This site asks a binder to grip helices on which exposed leucines lie beside a run of acidic and polar side chains. Covering the leucines should pay, but any carboxylate covered along with them loses water and needs a partner. The target is a coiled coil domain-containing protein from Planctomycetota, and the binder is a nanobody, numbered sequentially along its chain.

Target: MSTRKSELLAALIHDLKQERDELKLKVHLGKMELQQEWQALEDKLDTLNRRYDPLKDAVEETAEDVWDSLKLVGGEISEGFERIRKSL

Starting nanobody: EVQLVESGGGLVQPGGSLRLSCVGSGRGFNDYSLGWYRQAPGQEPEFLARILGTGSTSYADSVKGRFTISRDLAKSTVYLQMDYLKPEDTAVYYCNAFHRKLLEDAWGQGTQVTVSS

Modelled complex:
Amino acid sequence: MSTRKSELLAALIHDLKQERDELKLKVHLGKMELQQEWQALEDKLDTLNRRYDPLKDAVEETAEDVWDSLKLVGGEISEGFERIRKSL
Amino acid sequence: EVQLVESGGGLVQPGGSLRLSCVGSGRGFNDYSLGWYRQAPGQEPEFLARILGTGSTSYADSVKGRFTISRDLAKSTVYLQMDYLKPEDTAVYYCNAFHRKLLEDAWGQGTQVTVSS
């Protein structure tokens, strides 16, 4: 992954972590079904962050399909948080 | 793409206040996460504050309670109100805009803040 792509992925993860922290309290006070969906999204974000960590310092450009995969997961999490926000 | 211009920096005495402004052009700030960072010479950039497209705010512990981020979407402007300034706050301050769906960002050129007696 290029330095530019790595920086953009880091920014995405940072935004998602902030939204996670904001929503965590609100979901804790909500319905059990919402809490279950929340847990799945939190696990996805943790996985995304773990996959990103070794790539941030890579010297060689990461394959495009790896970048596309990580971007797609980030998008799924973002849409999931949007659904949770609308259900509160 | 959005282009950012910071203003409002300058020299201020310890305990003083400043308000930084960052004006965007080319594209409105709707759906952008907006943030402030600073960098002192020889140091890595430090995150200070961020406001999400939803309006949610977050602050670094080092500035919580002293700095306030806000925005005016109609003017495409993000602000950083800095109170109780200390010499340690001396740095170049940068604003940042990030669109997480388009995966695009922009950085301003920076504005110098110097806190000295």

All structures and binding effects here are computed, not measured. Mutations are always in the nanobody, and each mutant is compared with the parent, the best design so far.

## Mutant 1

Phe98→Asp replaces a CDR3 ring that lies against the target's Leu8, Ala11, Leu12 and Asp15. My guess from the prediction is that it greatly weakens binding. No reliable pose emerges, probably because a carboxylate suits neither the leucines nor the neighboring acid.

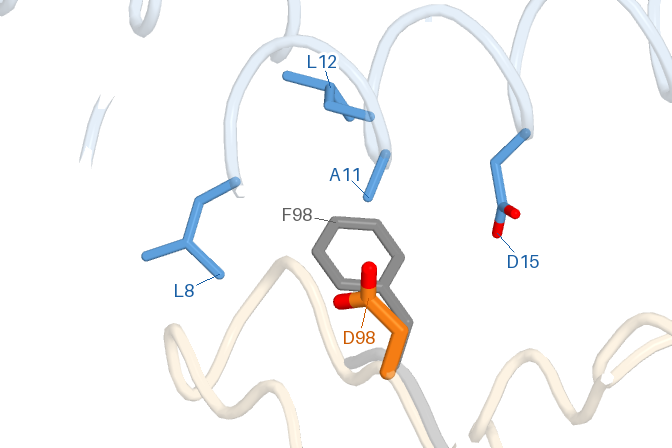
Phe98→Asp on the parent's pose near target Leu8, Ala11, Leu12 and Asp15, with the old side chain gray, the new orange and target residues blue. Dashes in these pictures mark polar contacts in a single prediction; only those that persist from model to model count as bonds in the text.

## Mutant 2

Arg50→His + Leu52→Tyr + Ser58→Leu changes CDR2. Arg50 contacts the target's His14 and pairs with Asp15, Leu52 covers Asp15, Gln18 and Glu19, and Ser58 touches Gln18. From what the model says, the set likely diminishes binding sharply. The nanobody finds no convincing placement, and no single mutation can be blamed.

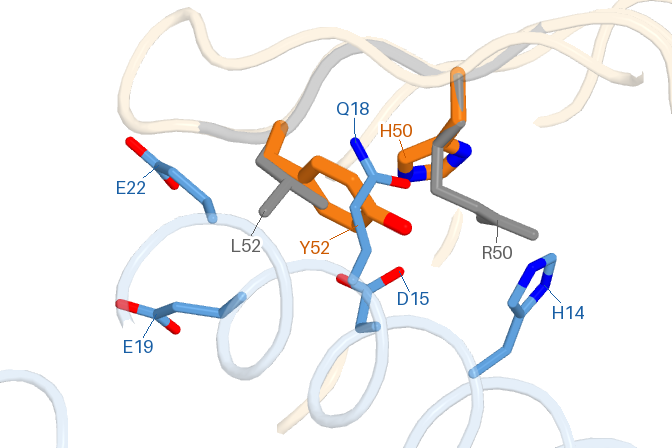
Leu52→Tyr and Arg50→His on the parent's pose, near target His14, Asp15, Gln18 and Glu19.

## Mutant 3

Ser33→Tyr + Arg50→Gln + Leu103→Glu alters both polar partners of the target's Asp15 and a leucine resting on its Leu12 and Lys71. The predicted outcome is a strongly destabilized complex, with no dependable pose. Leaving Asp15 unsatisfied or putting charge beside Leu12 could each be costly.

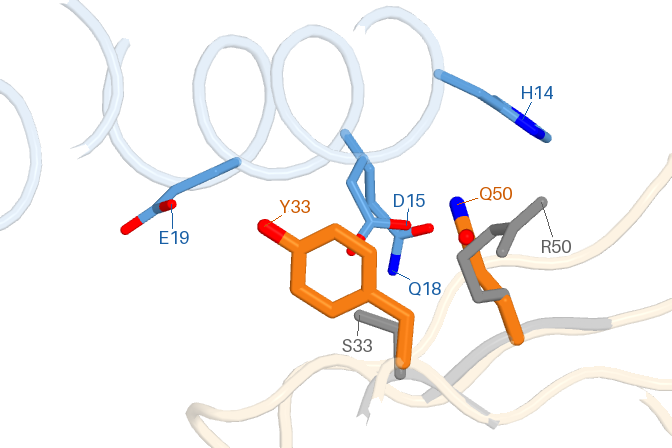
Arg50→Gln and Ser33→Tyr on the parent's pose, near target His14, Asp15 and Gln18.

## Mutant 4

Arg100→Asn changes a CDR3 residue that lies on the target's Leu12, salt-bridges Glu19 and hydrogen-bonds to Ser78. It is predicted to be very unfavorable for binding. The pose becomes uncertain; asparagine presumably lacks the reach and charge to tie these residues together.

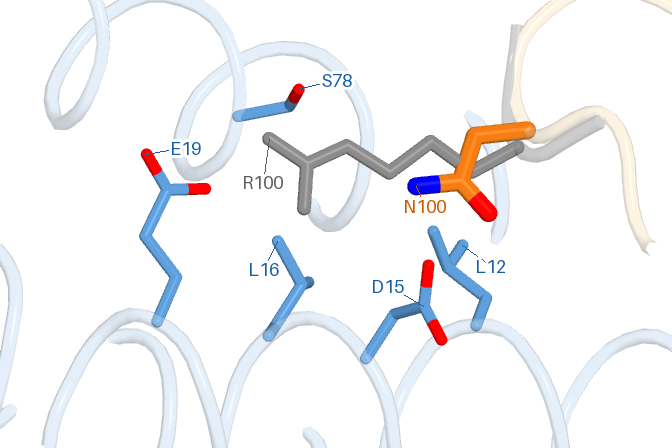
Arg100→Asn on the parent's pose, near target Leu12, Glu19 and Ser78.

## Mutant 5

Leu52→Ile + Leu103→Met + Asp105→Met alters the leucine over the target's Asp15, Gln18 and Glu19, the leucine on Leu12 and Lys71, and an aspartate that pairs with Arg4 and touches Leu8. Carrying these, the nanobody is predicted to bind better and becomes the parent.

Ile52 keeps the old contacts, Met103 adds target Leu8, and Met105 stays on Leu8 without the salt bridge. The nanobody's Arg100 picks up target Asp15 as Arg50 releases it and His14. Better nonpolar cover of Leu8 may outweigh the lost ion pairs.

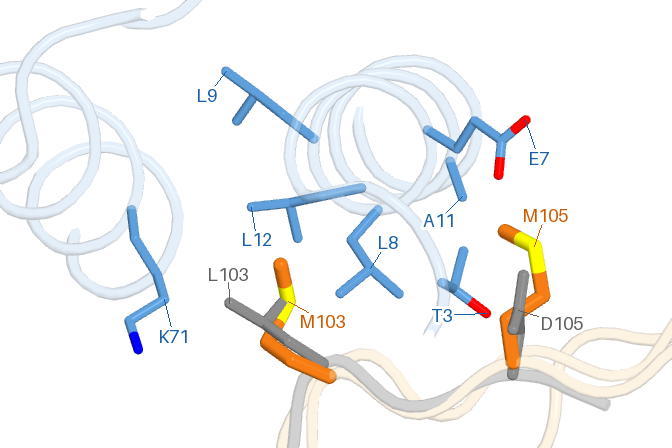
Leu103→Met and Asp105→Met near target Leu8, Leu12 and Lys71.

## Mutant 6

Thr54→Ser + Lys101→Arg + Met103→Leu changes contacts with the target's Glu22 and Arg85 (Thr54), Glu82 (Lys101), and Leu8, Leu12 and Lys71 (Met103). The modelled interaction loses strength against the parent. Ser54 still bonds to Glu22 but leaves Arg85, Arg101 finds no lasting partner, and both Leu103 and Phe98 lose Leu8. Any of these losses could contribute.

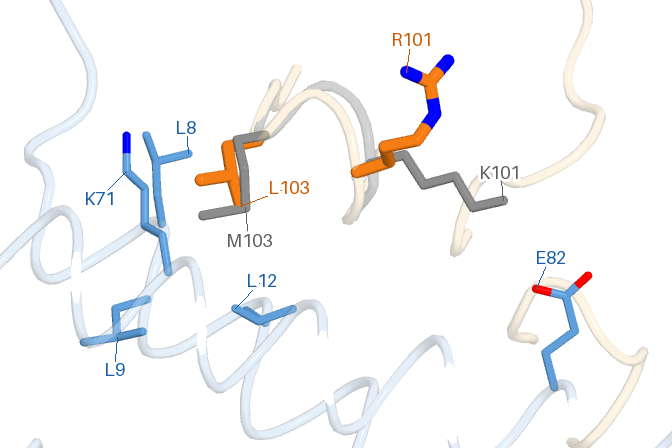
Met103→Leu and Lys101→Arg near target Leu8, Leu12, Lys71 and Glu82.

## Mutant 7

Phe29→Ser + Ile52→Leu + Ser56→His changes a CDR1 residue with no persistent contact, restores the original leucine over the target's Asp15, Gln18 and Glu19, and replaces a serine with a backbone hydrogen bond to Gln18 and a contact with Glu22. Going by the prediction, my guess is that this strengthens binding, so it becomes the parent.

His56 keeps those contacts and adds a hydrogen bond to Gln18, while the nanobody's Arg50 regains target His14 and Asp15. Ser29 makes no steady contact. The richer polar network is a plausible cause, though the mutations share the credit.

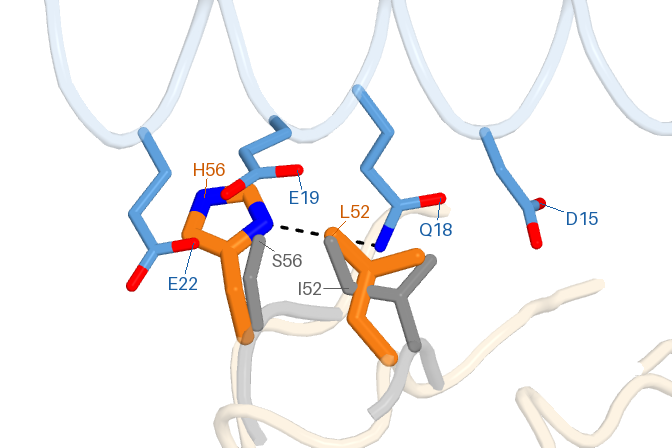
Ile52→Leu and Ser56→His near target Asp15, Gln18, Glu19 and Glu22.

## Mutant 8

Thr54→Tyr + His56→Arg + Phe98→Tyr enlarges residues that touch, respectively, the target's Glu22 and Arg85, Gln18 and Glu22, and Leu8, Ala11 and Leu12. The model suggests that binding likely falls steeply. With no trustworthy pose, a hydroxyl intruding on the nonpolar patch is only one possible reason.

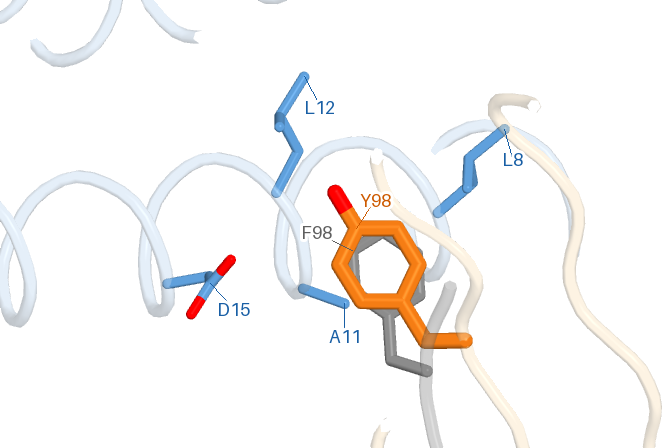
Phe98→Tyr near target Leu8, Ala11, Leu12 and Asp15.

## Mutant 9

Lys101→Leu replaces the CDR3 lysine paired with the target's Glu82. The computed outcome is a less stable complex. Leu101 only grazes target Ser78, and the nanobody's Phe98 slips off Leu8. The ion pair seems useful, and the arginine tried earlier also failed to hold it.

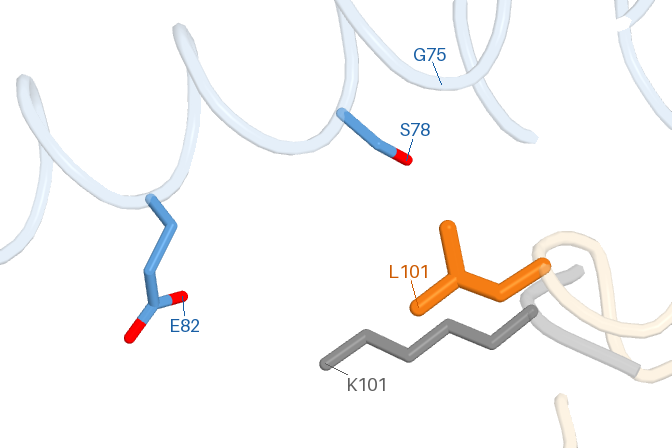
Lys101→Leu near target Ser78 and Glu82.

## Mutant 10

Ser58→Asn enlarges a CDR2 residue resting against the target's Gln18. It is predicted to be unfavorable for binding. Asn58 still touches Gln18, while Phe98 trades target Leu8 for Asp15. The local contacts do not explain the decline.

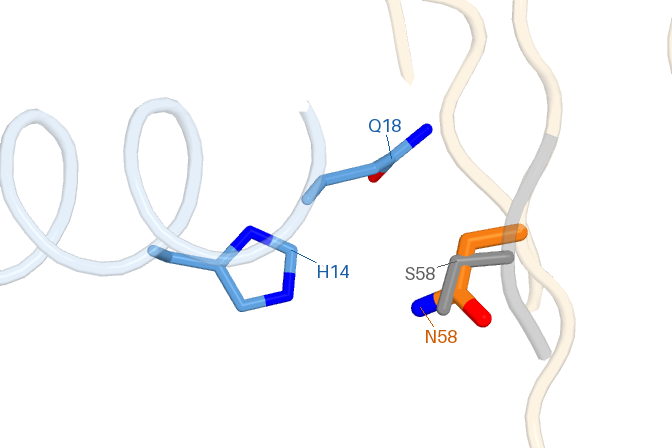
Ser58→Asn near target His14 and Gln18.

## Mutant 11

Thr54→Trp replaces the CDR2 threonine that hydrogen-bonds to the target's Glu22 and touches Arg85. Carrying it, the nanobody is expected to bind better, and this is the new parent. Trp54 still bonds to Glu22 and packs against Glu19, Glu22 and Arg85. The indole probably suits this spot because it can cover the hydrocarbon stems of charged residues while still offering a polar group.

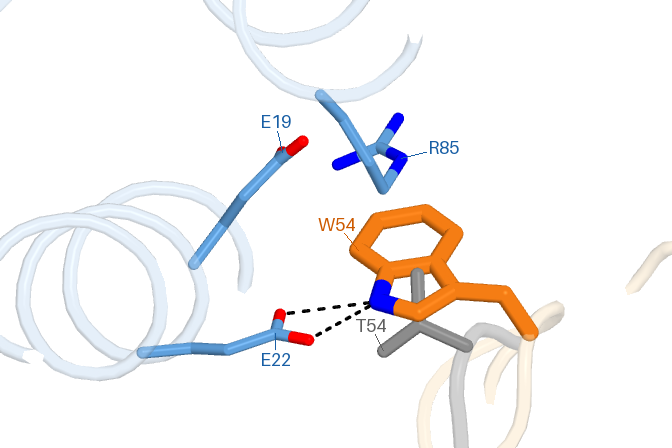
Thr54→Trp near target Glu19, Glu22 and Arg85.

## Mutant 12

Trp54→Ser + His56→Ser + Met103→Leu alters residues lying on the target's Glu19, Glu22 and Arg85, on Gln18 and Glu22, and on Leu8, Leu12 and Lys71. The modelled interaction loses a great deal of strength. The serines keep the hydrogen bonds, but Ser54 loses all the indole's packing, Ser56 no longer leans on Gln18, and Leu103 misses Leu8. Hydrogen bonds alone apparently cannot replace that buried surface.

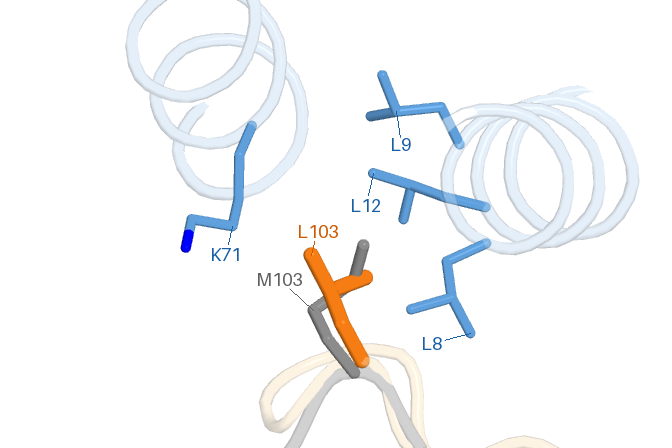
Met103→Leu near target Leu8, Leu12 and Lys71.

## Mutant 13

Arg50→Leu + Trp54→Tyr + His56→Glu changes the CDR2 residues that together contact the target's His14, Asp15, Gln18, Glu19, Glu22 and Arg85. My reading of the prediction is that binding weakens greatly. Leu50 touches only Gln18, Tyr54 engages only Arg85, and Glu56 sits close to Glu22. Repulsion between those acids probably compounds the lost Asp15 salt bridge.

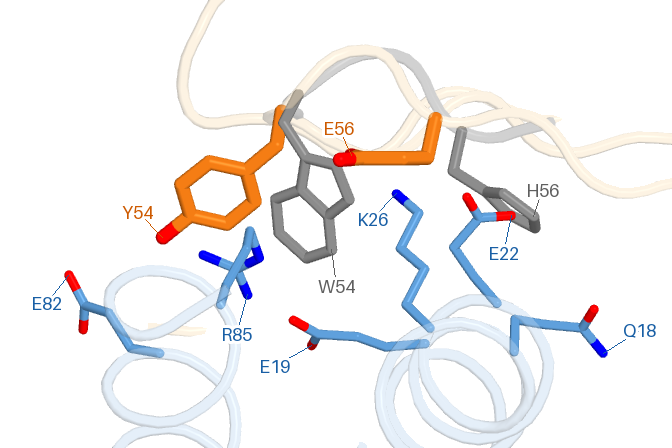
Trp54→Tyr and His56→Glu near target Gln18, Glu19, Glu22 and Arg85.

## Mutant 14

Ser33→Asn lengthens the CDR1 side chain that hydrogen-bonds to the target's Asp15. According to the model, it likely diminishes binding. Asn33 keeps the bond and presses against Asp15, but the nanobody's Arg50 loses its backbone bond to target Gln18, and Arg100 nears the like-charged target Arg85. The extra bulk may disturb its neighbors.

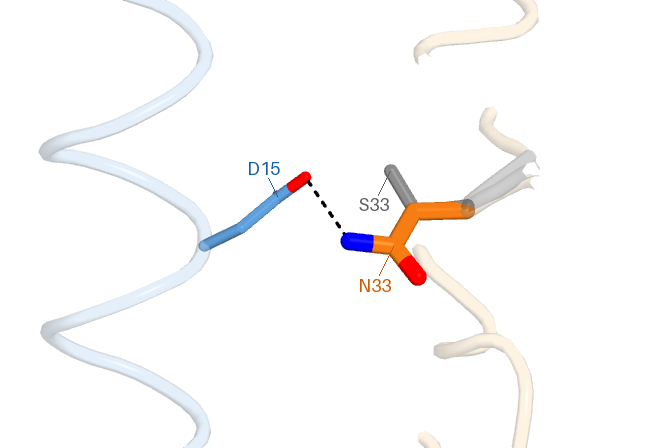
Ser33→Asn beside target Asp15.

## Mutant 15

Ser33→Gly + Arg50→Leu + Leu52→Tyr replaces the residues that hydrogen-bond to, pair with and cover the target's Asp15. The predicted outcome is a greatly destabilized complex. Gly33 loses contact, Leu50 only brushes Asp15, and the pose shifts. Tyr52 and His56 now bond to Asp15, but Trp54 leaves target Glu19 and Glu22. The original trio probably helps set the nanobody's position along the helix.

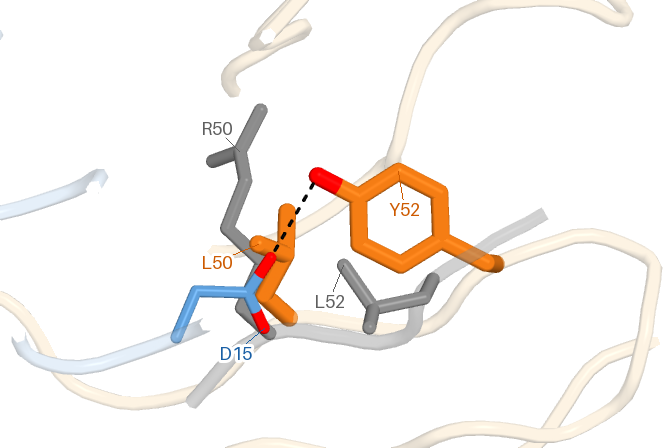
Leu52→Tyr and Arg50→Leu near target Asp15, with the parent laid onto the new pose.

## Mutant 16

Arg50→Asn + Leu52→Arg + Ser58→Asn alters contacts with the target's His14, Asp15 and Gln18 (Arg50), Asp15, Gln18 and Glu19 (Leu52), and Gln18 (Ser58). The combination is computed to be unfavorable for binding. Arg52 salt-bridges Asp15 and Glu22, and Asn50 bonds to Gln18, but His56 loses its Gln18 bonds and Trp54 its packing on Glu22. The new ion pairs seem not to repay the disruption, and Asn58 was already costly alone.

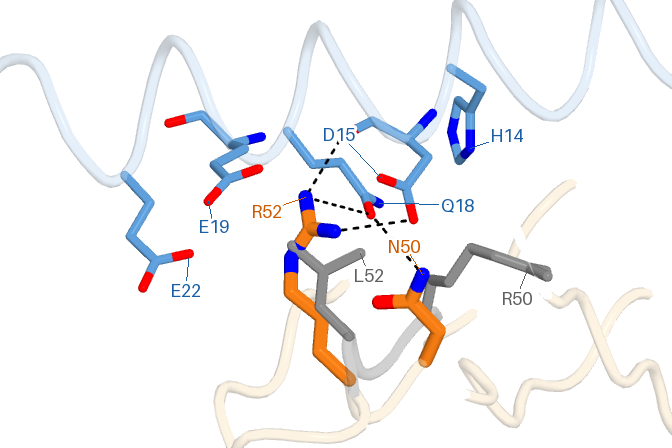
Leu52→Arg and Arg50→Asn near target Asp15, Gln18 and Glu22.

## Mutant 17

His56→Ser + Phe98→Asp + Arg100→His replaces the partners of the target's Gln18 and Glu22, its Leu8, Ala11 and Leu12, and its Glu19 and Ser78. Carrying these, the nanobody is predicted to bind far worse and has no credible pose. That fits the earlier single mutations at positions 98 and 100.

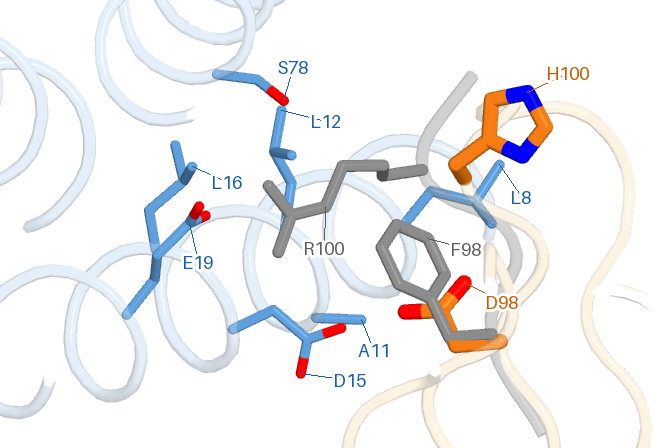
Arg100→His and Phe98→Asp on the parent's pose, near target Leu8, Leu12, Glu19 and Ser78.

## Mutant 18

Leu52→Tyr, on its own, replaces the leucine over the target's Asp15, Gln18 and Glu19. The modelled interaction is far weaker than the parent's. Tyr52 loses Glu19, the nanobody's Arg50 loses its bonds to Asp15 and Gln18, and framework Phe47 leaves target His14. The ring is probably too bulky here, which may also have hurt mutants 2 and 15.

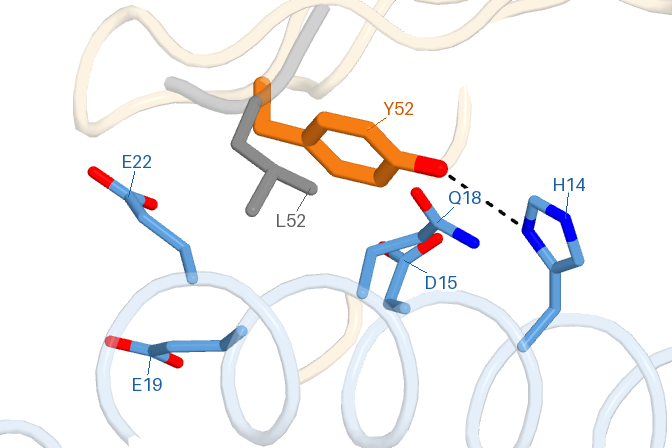
Leu52→Tyr near target His14, Asp15, Gln18 and Glu19.

## What this target asks for

The best design is mutant 11, which carries Phe29→Ser + Thr54→Trp + Ser56→His + Leu103→Met + Asp105→Met. It is predicted to bind far better than the start, with a confidently modelled interface.

Final nanobody: EVQLVESGGGLVQPGGSLRLSCVGSGRGSNDYSLGWYRQAPGQEPEFLARILGWGHTSYADSVKGRFTISRDLAKSTVYLQMDYLKPEDTAVYYCNAFHRKLMEMAWGQGTQVTVSS

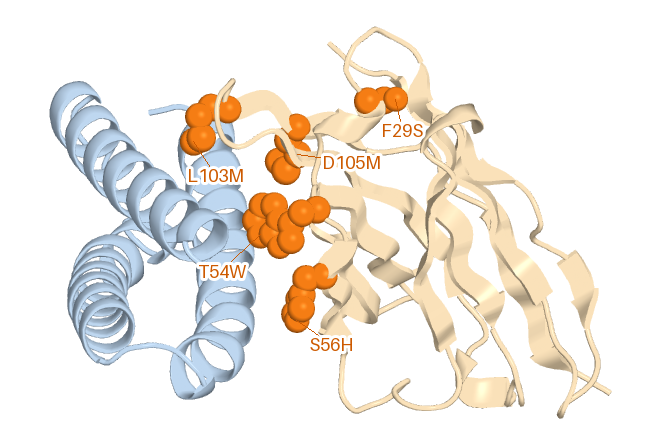
The final complex, with the target pale blue, the nanobody pale orange and side chains that differ from the start as orange spheres.

The predictions favor nonpolar cover for the target's Leu8, Ala11 and Leu12, supplied by Phe98 with Met103 and Met105, although the methionines were never tested singly. Around the target's acids they favor well-placed polar partners: Ser33 and Arg50 for Asp15, Arg100 for Glu19 and Ser78, and Lys101 for Glu82. In CDR2 they favor a compact aliphatic residue at 52, a small one at 58, a broad indole at 54 across target Glu19, Glu22 and Arg85, and, less certainly, histidine at 56 for target Gln18.

They disfavor acids facing the target's leucines or Glu22, extra bulk at nanobody positions 33, 52 and 58, loss of the long positive side chains at 100 and 101, and new polar contacts that come at the expense of packing.